# Designing a minibinder for FabZ

The target is 3-hydroxyacyl-(acyl-carrier-protein) dehydratase FabZ.

Target sequence: MNRDEIMEILPHRGNMLLLDSAFLDPDGTAHGTYLARGDEWFFDGHFPGNPVMPGVVQCEIIAQASCTLFANELAGRTAYYAGIDKVRFRKMVRPGDRLEVKAKELRRKLNVVVVQGEARVNGDVCASGEFSFILA

Starting binder: HYDYRIKLRGEILDKDSGYLVMSLHLNLPELDFEAVIVADNDGAVLRVDDGEEVTVEEFDSEEEAFARMLKAAVRAEFRAFN

Modelled complex:
Amino acid sequence: MNRDEIMEILPHRGNMLLLDSAFLDPDGTAHGTYLARGDEWFFDGHFPGNPVMPGVVQCEIIAQASCTLFANELAGRTAYYAGIDKVRFRKMVRPGDRLEVKAKELRRKLNVVVVQGEARVNGDVCASGEFSFILA
Amino acid sequence: HYDYRIKLRGEILDKDSGYLVMSLHLNLPELDFEAVIVADNDGAVLRVDDGEEVTVEEFDSEEEAFARMLKAAVRAEFRAFN
Repeated sequence: MNRDEIMEILPHRGNMLLLDSAFLDPDGTAHGTYLARGDEWFFDGHFPGNPVMPGVVQCEIIAQASCTLFANELAGRTAYYAGIDKVRFRKMVRPGDRLEVKAKELRRKLNVVVVQGEARVNGDVCASGEFSFILA
Repeated sequence: HYDYRIKLRGEILDKDSGYLVMSLHLNLPELDFEAVIVADNDGAVLRVDDGEEVTVEEFDSEEEAFARMLKAAVRAEFRAFN
């Protein structure tokens, strides 16, 4: 999926879309990519000479990629955050880095889904955690 | 260099009016960041406590409040680490 197709899944993220591509593979793992260019709002004016992608932005990228897990079942519903937990940051993300995100469902109860997500650059883990959503 | 904690909680309190509450907590070096969004179909309110100031802002939607919350969180993170 390209950005236009992702926007159809995530309409409420239009001004804040942080994915360049996304797809769901046949084994049920969601994949996403984002190229950190360095000109994004979350780099703007913050610490000249030392641009680093904030941890909360990495979490949002993972969460947006996770929503592709639910694309076929959203049909008139929206995925809302229910939680972000157990987040670990291991490597900084800088301009020029391409984030590669994987997310997969861990468990589900009623309309709440818990997802394990991680972001990598060149195979190295940058962030990981549990992301949960309410489908309503 | 520091590991920090991110916790988010979200809850839909009434589906028909779209009433929801969301909180974001960052436990950063020497700084606790807390933000709360209360929203419904008509609008949203964001309260941010960035460890030094408390602000309250109104928005037309949860999406706009969330975008502002994320910006506030980014600024708190940069202040804590740089």

Every structure and binding change described here is a computer prediction rather than an experimental observation.

## The binder's helix

The first mutant combines V48T and L70F. The binder's Val48 has no lasting contact with FabZ, while its Leu70 rests against the target's Met16, Trp41 and Val56. Which way does predicted binding move? Sharply downward. No reliable complex emerges, so the contacts cannot say which replacement is responsible.

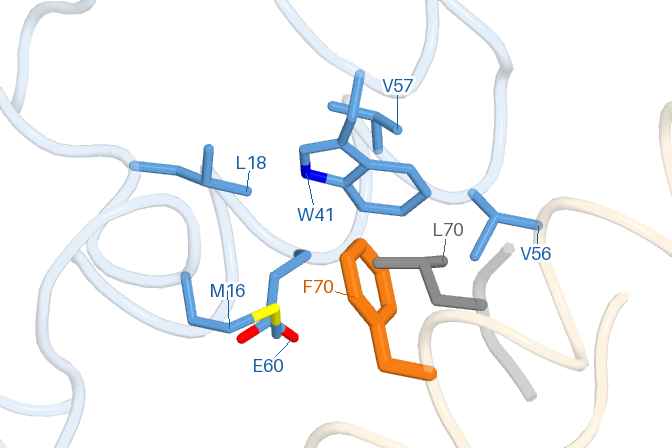
L70F near the target's Met16, Trp41 and Val56, with the old side chain gray, the new one orange and target residues blue. These views use one predicted model apiece and draw its polar contacts as dashes; the text follows the consensus of the predictions, so the two can differ.

What are I12V and L70G likely to do, given that the binder's Ile12 meets the target's Tyr80 and Ile134, and Leu70 covers that hydrophobic patch? Likely diminish binding greatly. The placement becomes uncertain, plausibly because both replacements remove nonpolar surface and glycine also destabilizes helices.

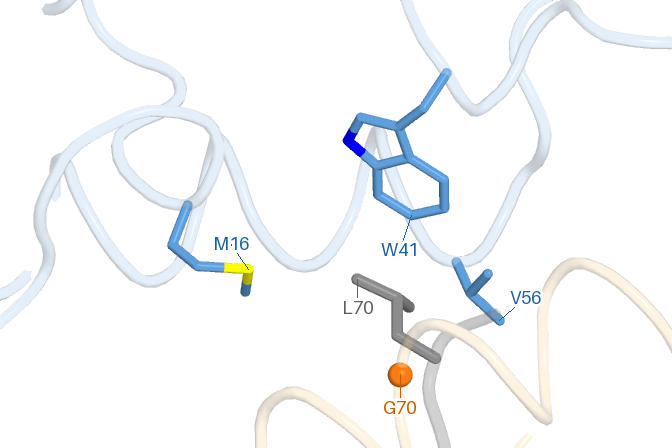
L70G beside the target's Met16, Trp41 and Val56.

The binder's Glu63 touches the target's His12, and its Phe66 meets Glu60 and Tyr81. Do E63Q and F66N improve or worsen predicted binding? Neither; the pair looks neutral. Gln63 hydrogen-bonds to the backbone of the target's Pro11, while Asn66 only grazes Tyr81. New contacts here and elsewhere may offset the lost ring.

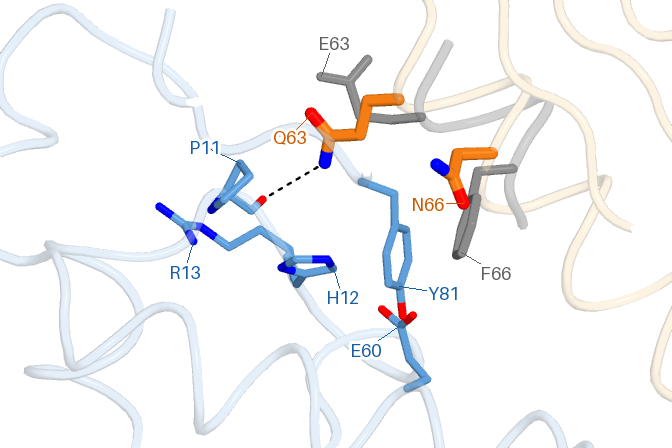
E63Q and F66N with the target's Pro11, His12, Glu60 and Tyr81.

How would binding shift if L70F came with F78N, replacing a binder ring that lies against the target's His46 and Phe47? It would probably strengthen, and this mutant becomes the current lead. Phe70 keeps leucine's partners and also reaches the target's Leu18, Val57 and Glu60, while Asn78 retains His46. The larger ring seems to fill the patch better, though its different fate beside V48T shows that the accompanying replacement matters.

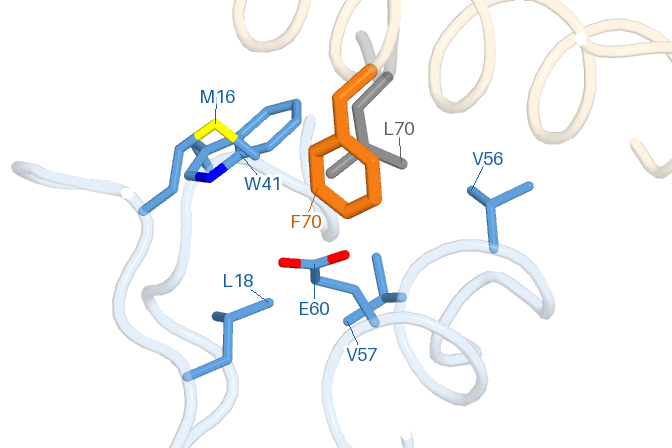
L70F among the target's Met16, Leu18, Trp41, Val56, Val57 and Glu60.

## The opening loop and the helix flanks

The binder's Tyr2 lies against the target's Phe89 and Met92. Its Glu77 touches Pro54 and hydrogen-bonds to the backbone of Gly55 and Val56. Is Y2T with E77P predicted to improve on the current lead? No, it is a large step backward, with no dependable binding position. Proline cannot make those side-chain bonds and may distort the helix.

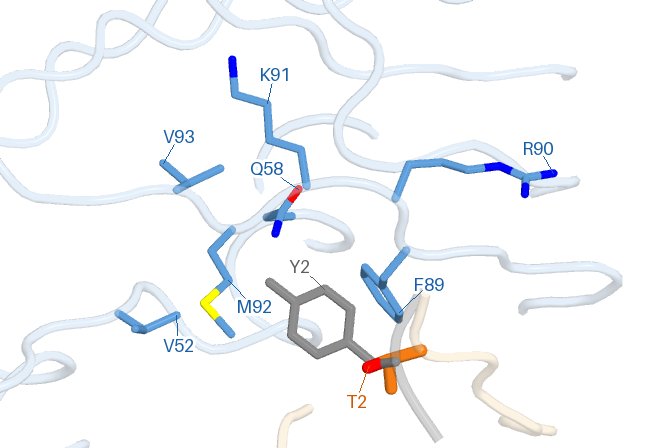
Y2T near the target's Phe89 and Met92.

Next come E11G, L20I, L26K and E63N. The binder's Glu11 brushes the target's Ile134, Leu20 meets Tyr80, Leu26 meets Val56, and Glu63 touches His12. In which direction does predicted binding go? Steeply down, and the complex is unresolved. A charged lysine beside nonpolar Val56 is one suspect, and a flexible glycine within a strand is another.

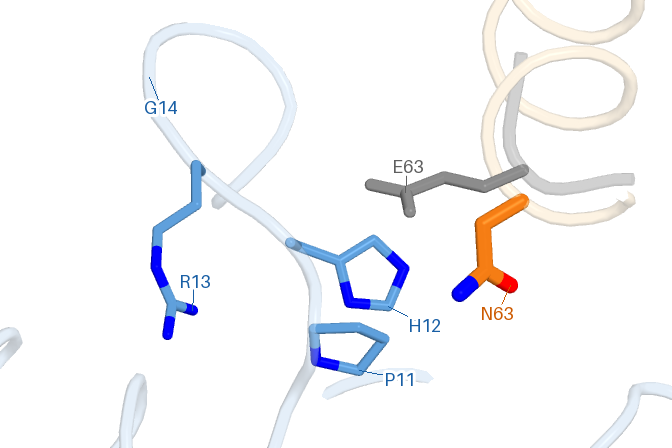
E63N near the target's Pro11, His12 and Arg13.

The binder's Glu62 leans on the target's Tyr80, and its Phe81 on Phe47. What are E62K and F81N likely to do to binding? Likely nothing. Lys62 still meets Tyr80, while Asn81 lets go of the target. Apparently neither the sign of this charge nor that ring is essential.

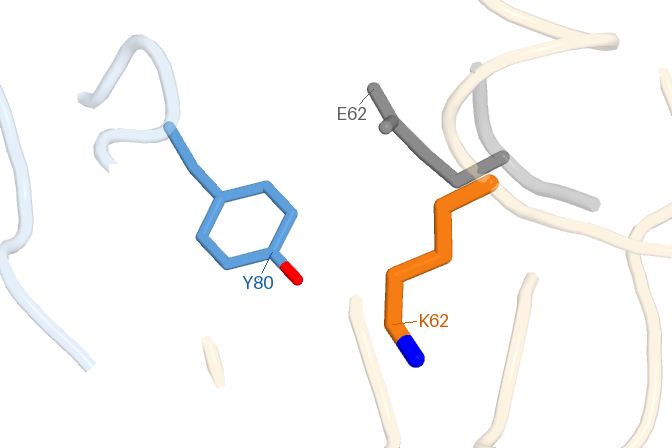
E62K beside the target's Tyr80.

Consider H1D with K71R, where the binder's His1 skims the target's Phe89 and Arg90, and Lys71 lies along Trp41. Is predicted binding better or worse? About the same. Asp1 makes a backbone hydrogen bond with Arg90, and Arg71 stays against Trp41, presumably because either long side chain can cover the ring.

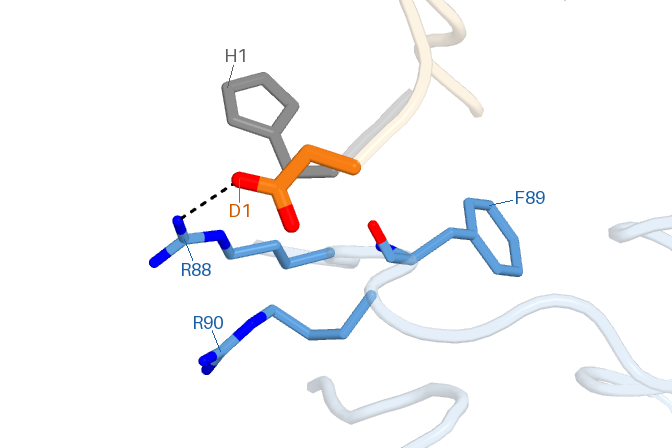
H1D near the target's Phe89 and Arg90.

The binder's Tyr4 meets the target's Gly55 and Phe89, and Ile6 meets Cys59, Ile84, Val87 and Phe89. Its Glu30 makes no stable contact, and Glu62 touches Tyr80. How would binding respond to Y4M, I6V, E30G and E62L? It would probably strengthen, and all are carried forward. Met4 and Val6 keep only Phe89, Gly30 stays clear, and Leu62 lies on Tyr80. Leucine may suit that ring better, but the shrinking contacts do not explain the gain.

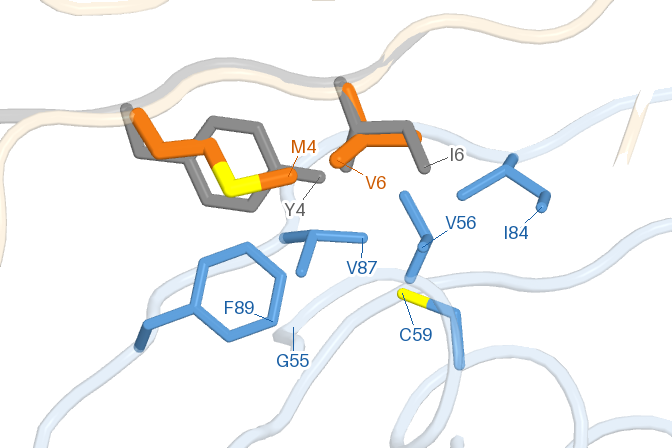
I6V and Y4M with the target's Gly55, Cys59, Ile84, Val87 and Phe89.

In this lead, the binder's Tyr2 hydrogen-bonds to the target's Gln58, pairs backbones with Phe89, and touches Phe89 and Met92. Its Glu58 is not engaged. Are Y2R and E58T predicted to be an improvement? Yes, and this mutant becomes the current lead. Arg2 moves to the target's Val52, Thr58 remains unengaged, and the binder's Phe66 regains contact with Glu60. These changes offer no clear reason, and neither replacement can be credited alone.

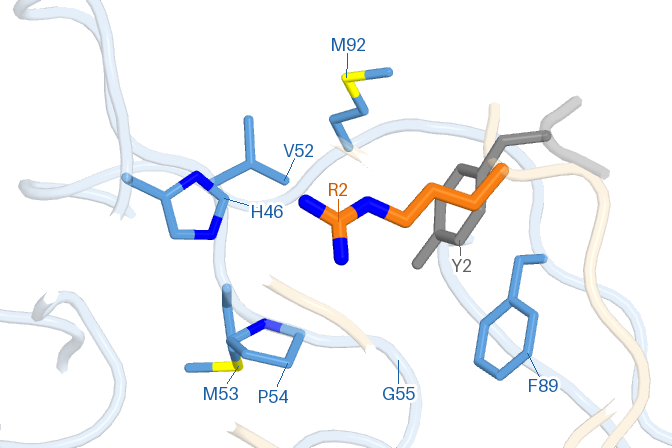
Y2R with the target's Val52, Phe89 and Met92.

## The first strand and the helix's far end

The binder's Leu8 nestles against the target's Tyr81, Gly83 and Ile84, pairing backbones with Ile84. Its Asn78 now hydrogen-bonds to the backbone of Phe42. Where do L8N and N78S send predicted binding? Far downward, leaving no credible complex. Polar asparagine probably suits leucine's greasy site poorly, and serine may be too short to reach Phe42.

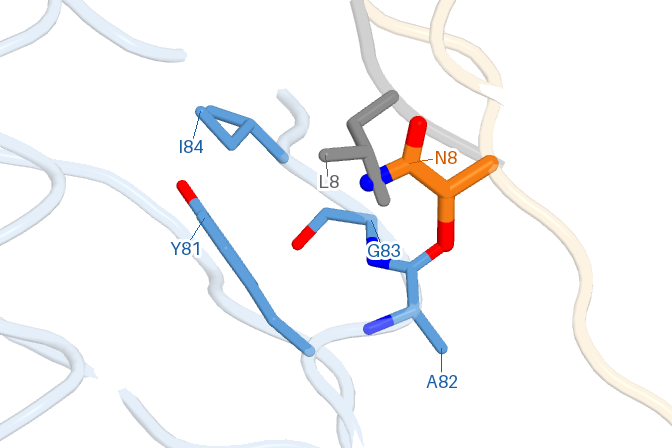
L8N beside the target's Tyr81, Gly83 and Ile84.

The binder's Lys7 forms a salt bridge with the target's Asp85, and Ala73 just reaches Val56. What should we expect from K7F and A73I? Probably much weaker binding. The model cannot place this mutant reliably. Phenylalanine forfeits the salt bridge, and branched isoleucine may crowd Val56.

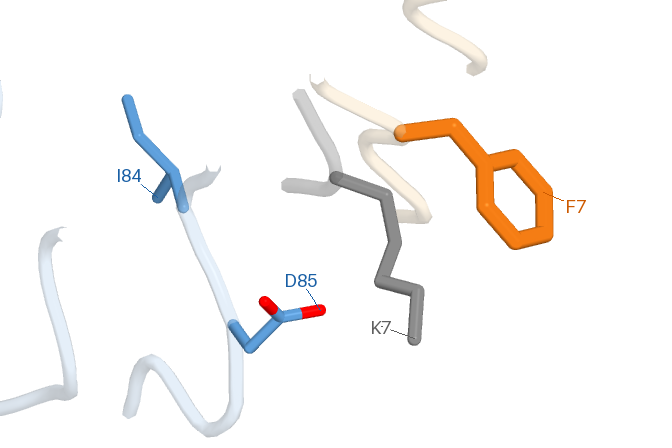
K7F near the target's Ile84 and Asp85, with the mutant laid onto the earlier design's pose.

Now take R9F, G10P, E77M and N78R. The binder's Arg9 grazes the target's Ala82 and Gly83, Gly10 pairs backbones with Ala82, and Glu77 and Asn78 bond to the backbone at Gly55, Val56 and Phe42. Does predicted binding improve or worsen? It worsens greatly, and no clear arrangement survives. Proline lacks the amide hydrogen used in strand pairing and methionine cannot reproduce glutamate's bonds, so several causes are plausible.

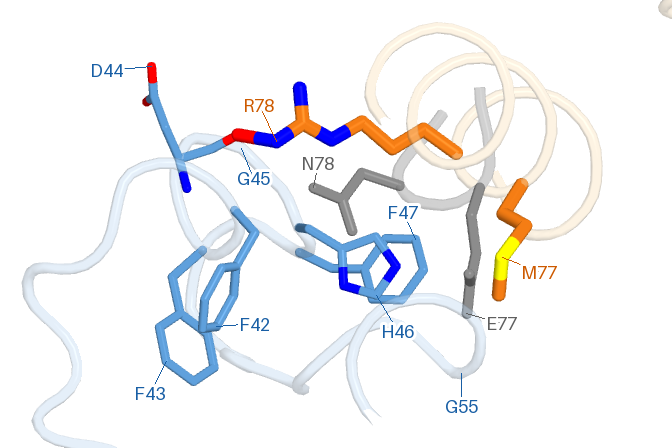
N78R and E77M near the target's Phe42, His46, Phe47 and Gly55.

## The hydrophobic patch and the chain ends

The binder's Met4 touches the target's Phe89, while Phe70 spans the patch around Trp41 and Val56. How would binding shift with M4Y and F70L, which restore the starting residues? It would likely weaken a great deal. Tyr4 adds contact with Gly55 and a bond to Val56's backbone, but Leu70 misses Met16, Leu18 and Val57. The binder's Glu77 and Asn78 also lose hydrogen bonds. Since an earlier lead accommodated Tyr4, the smaller residue at 70 is the likelier cause.

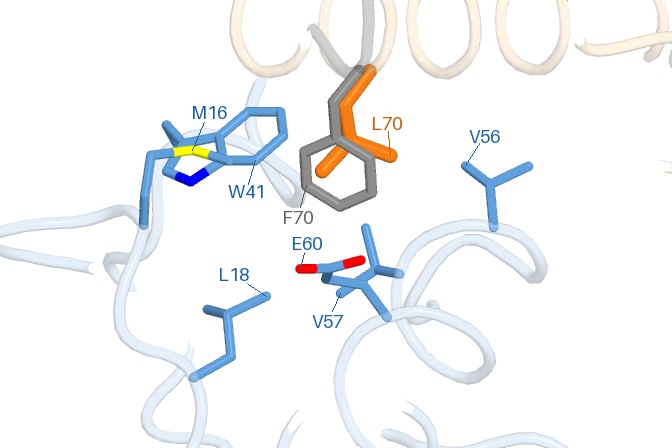
F70L among the target's Met16, Leu18, Trp41, Val56 and Val57.

What about M4F with N82S, where the binder's Met4 meets the target's Phe89 and its Asn82 hydrogen-bonds to His46 and the backbone of Gly45? Is that a predicted advance on the current lead? No, it is roughly equal. Phe4 adds Gly55 and Val56, while Ser82 rests against His46 and Phe47 without the bonds. Gains and losses may balance.

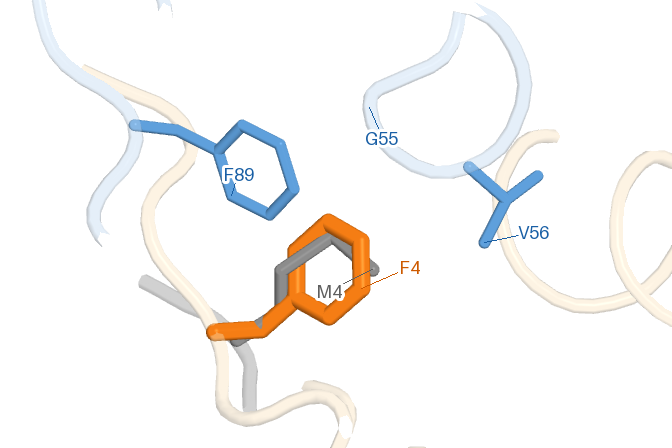
M4F with the target's Gly55, Val56 and Phe89.

H1F and N82R alter both ends of the binder: His1, which touches and pairs backbones with the target's Arg90, and Asn82, bonded to Gly45 and His46. Which way does predicted binding turn? Downward. Phe1 pairs with Phe89 and spreads over Arg90, Lys91 and Met92, but Arg82 only skims Gly45. Unlike serine, it loses His46, which may account for the decline.

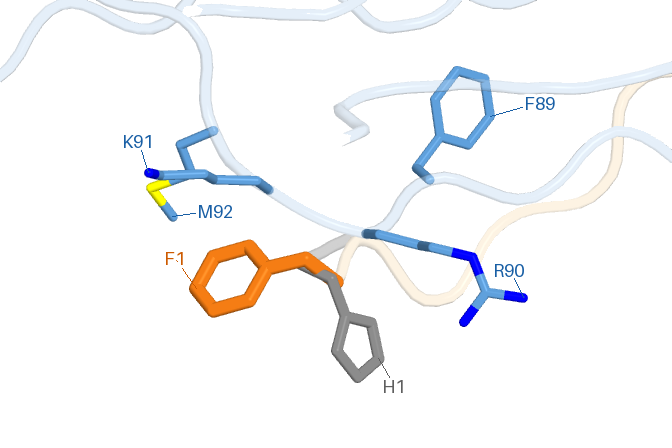
H1F beside the target's Phe89, Arg90, Lys91 and Met92.

What are L8M and F70W likely to do, with the binder's Leu8 against the target's Tyr81, Gly83 and Ile84, and Phe70 across the hydrophobic patch? Likely reduce binding severely. Met8 keeps its backbone pairing but loses Gly83, and Trp70 loses Leu18, Trp41 and Val57. Tryptophan may be too bulky to settle where phenylalanine does.

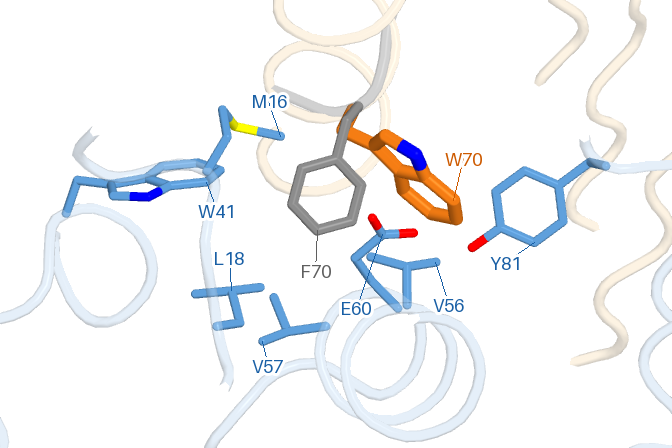
F70W among the target's Met16, Leu18, Trp41, Val56 and Val57.

## The polar contacts

K7E and N78L replace the binder residues that form the salt bridge to the target's Asp85 and the bond to Phe42's backbone. Do they help or harm predicted binding? Neither, it seems. Glu7 only brushes the target's Ile84, and Leu78 finds Pro54. Both polar links therefore look dispensable, shifting suspicion toward A73I and L8N in the earlier pairs.

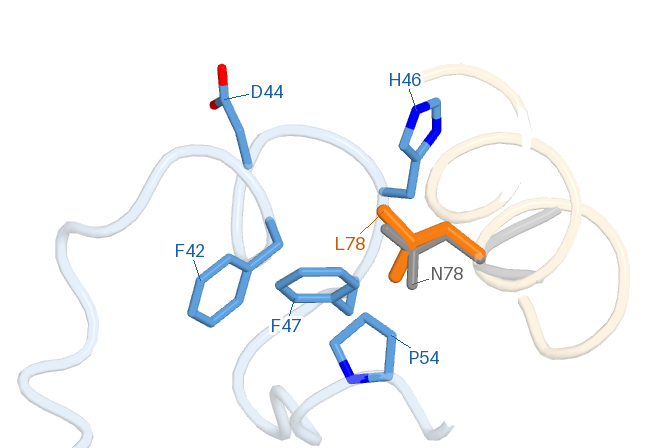
N78L with the target's Phe42, His46 and Pro54.

The binder's Lys7 pairs with the target's Asp85, Leu62 lies on Tyr80, Ala73 grazes Val56, and Glu77 bonds to the backbone of Gly55 and Val56. How would binding change with K7L, L62H, A73I and E77H? It would likely weaken drastically, with no trustworthy complex. Positions 7 and 62 have tolerated other residues, so crowding at 73 or losing Glu77 seems more likely.

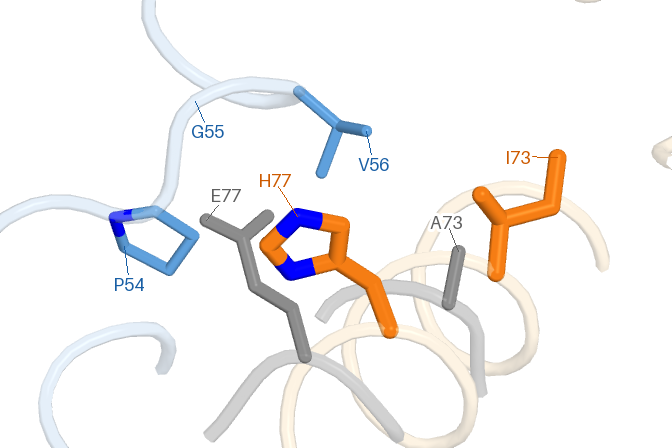
E77H and A73I near the target's Pro54, Gly55 and Val56.

## The whole interface

The best design carries Y2R, Y4M, I6V, E30G, E58T, E62L, L70F and F78N. It is predicted to bind far better than the starting binder, through a confidently modelled interface.

Final binder: HRDMRVKLRGEILDKDSGYLVMSLHLNLPGLDFEAVIVADNDGAVLRVDDGEEVTVETFDSLEEAFARMFKAAVRAENRAFN

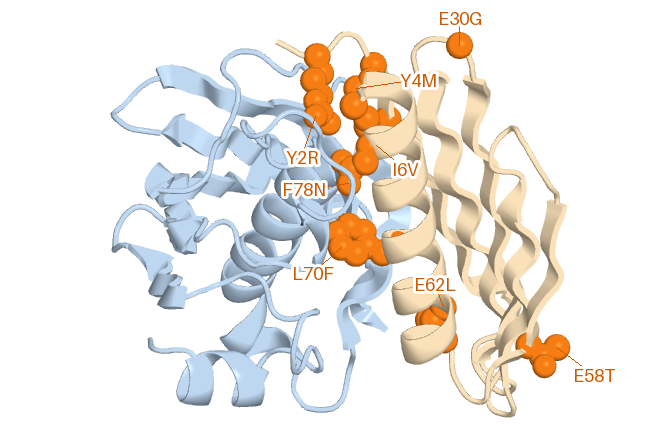
The final complex, with the target pale blue, the binder pale orange and side chains that differ from the start as orange spheres.

The predictions favor a helix that covers the target's hydrophobic patch around Met16, Trp41 and Val56. Phenylalanine at binder position 70 appears to fit best, with leucine too small and tryptophan too large. Nearby, they favor a small Ala73 and a Glu77 that can hydrogen-bond to the target's Gly55 and Val56 backbone, although these residues were changed only alongside others.

They also favor a strand whose Leu8 and Gly10 pair backbones with the target's Ile84 and Ala82. Nonpolar binder residues at 12, 20 and 62 cover Tyr80, and those at 4 and 6 cover Phe89. Binder positions 7, 63, 71, 78 and 81 look more forgiving, while a small polar residue seems preferable to arginine at 82. The replacements to avoid, on these predictions, are proline in the paired strand or helix, polar residues at 8 or 26, and added bulk at 73.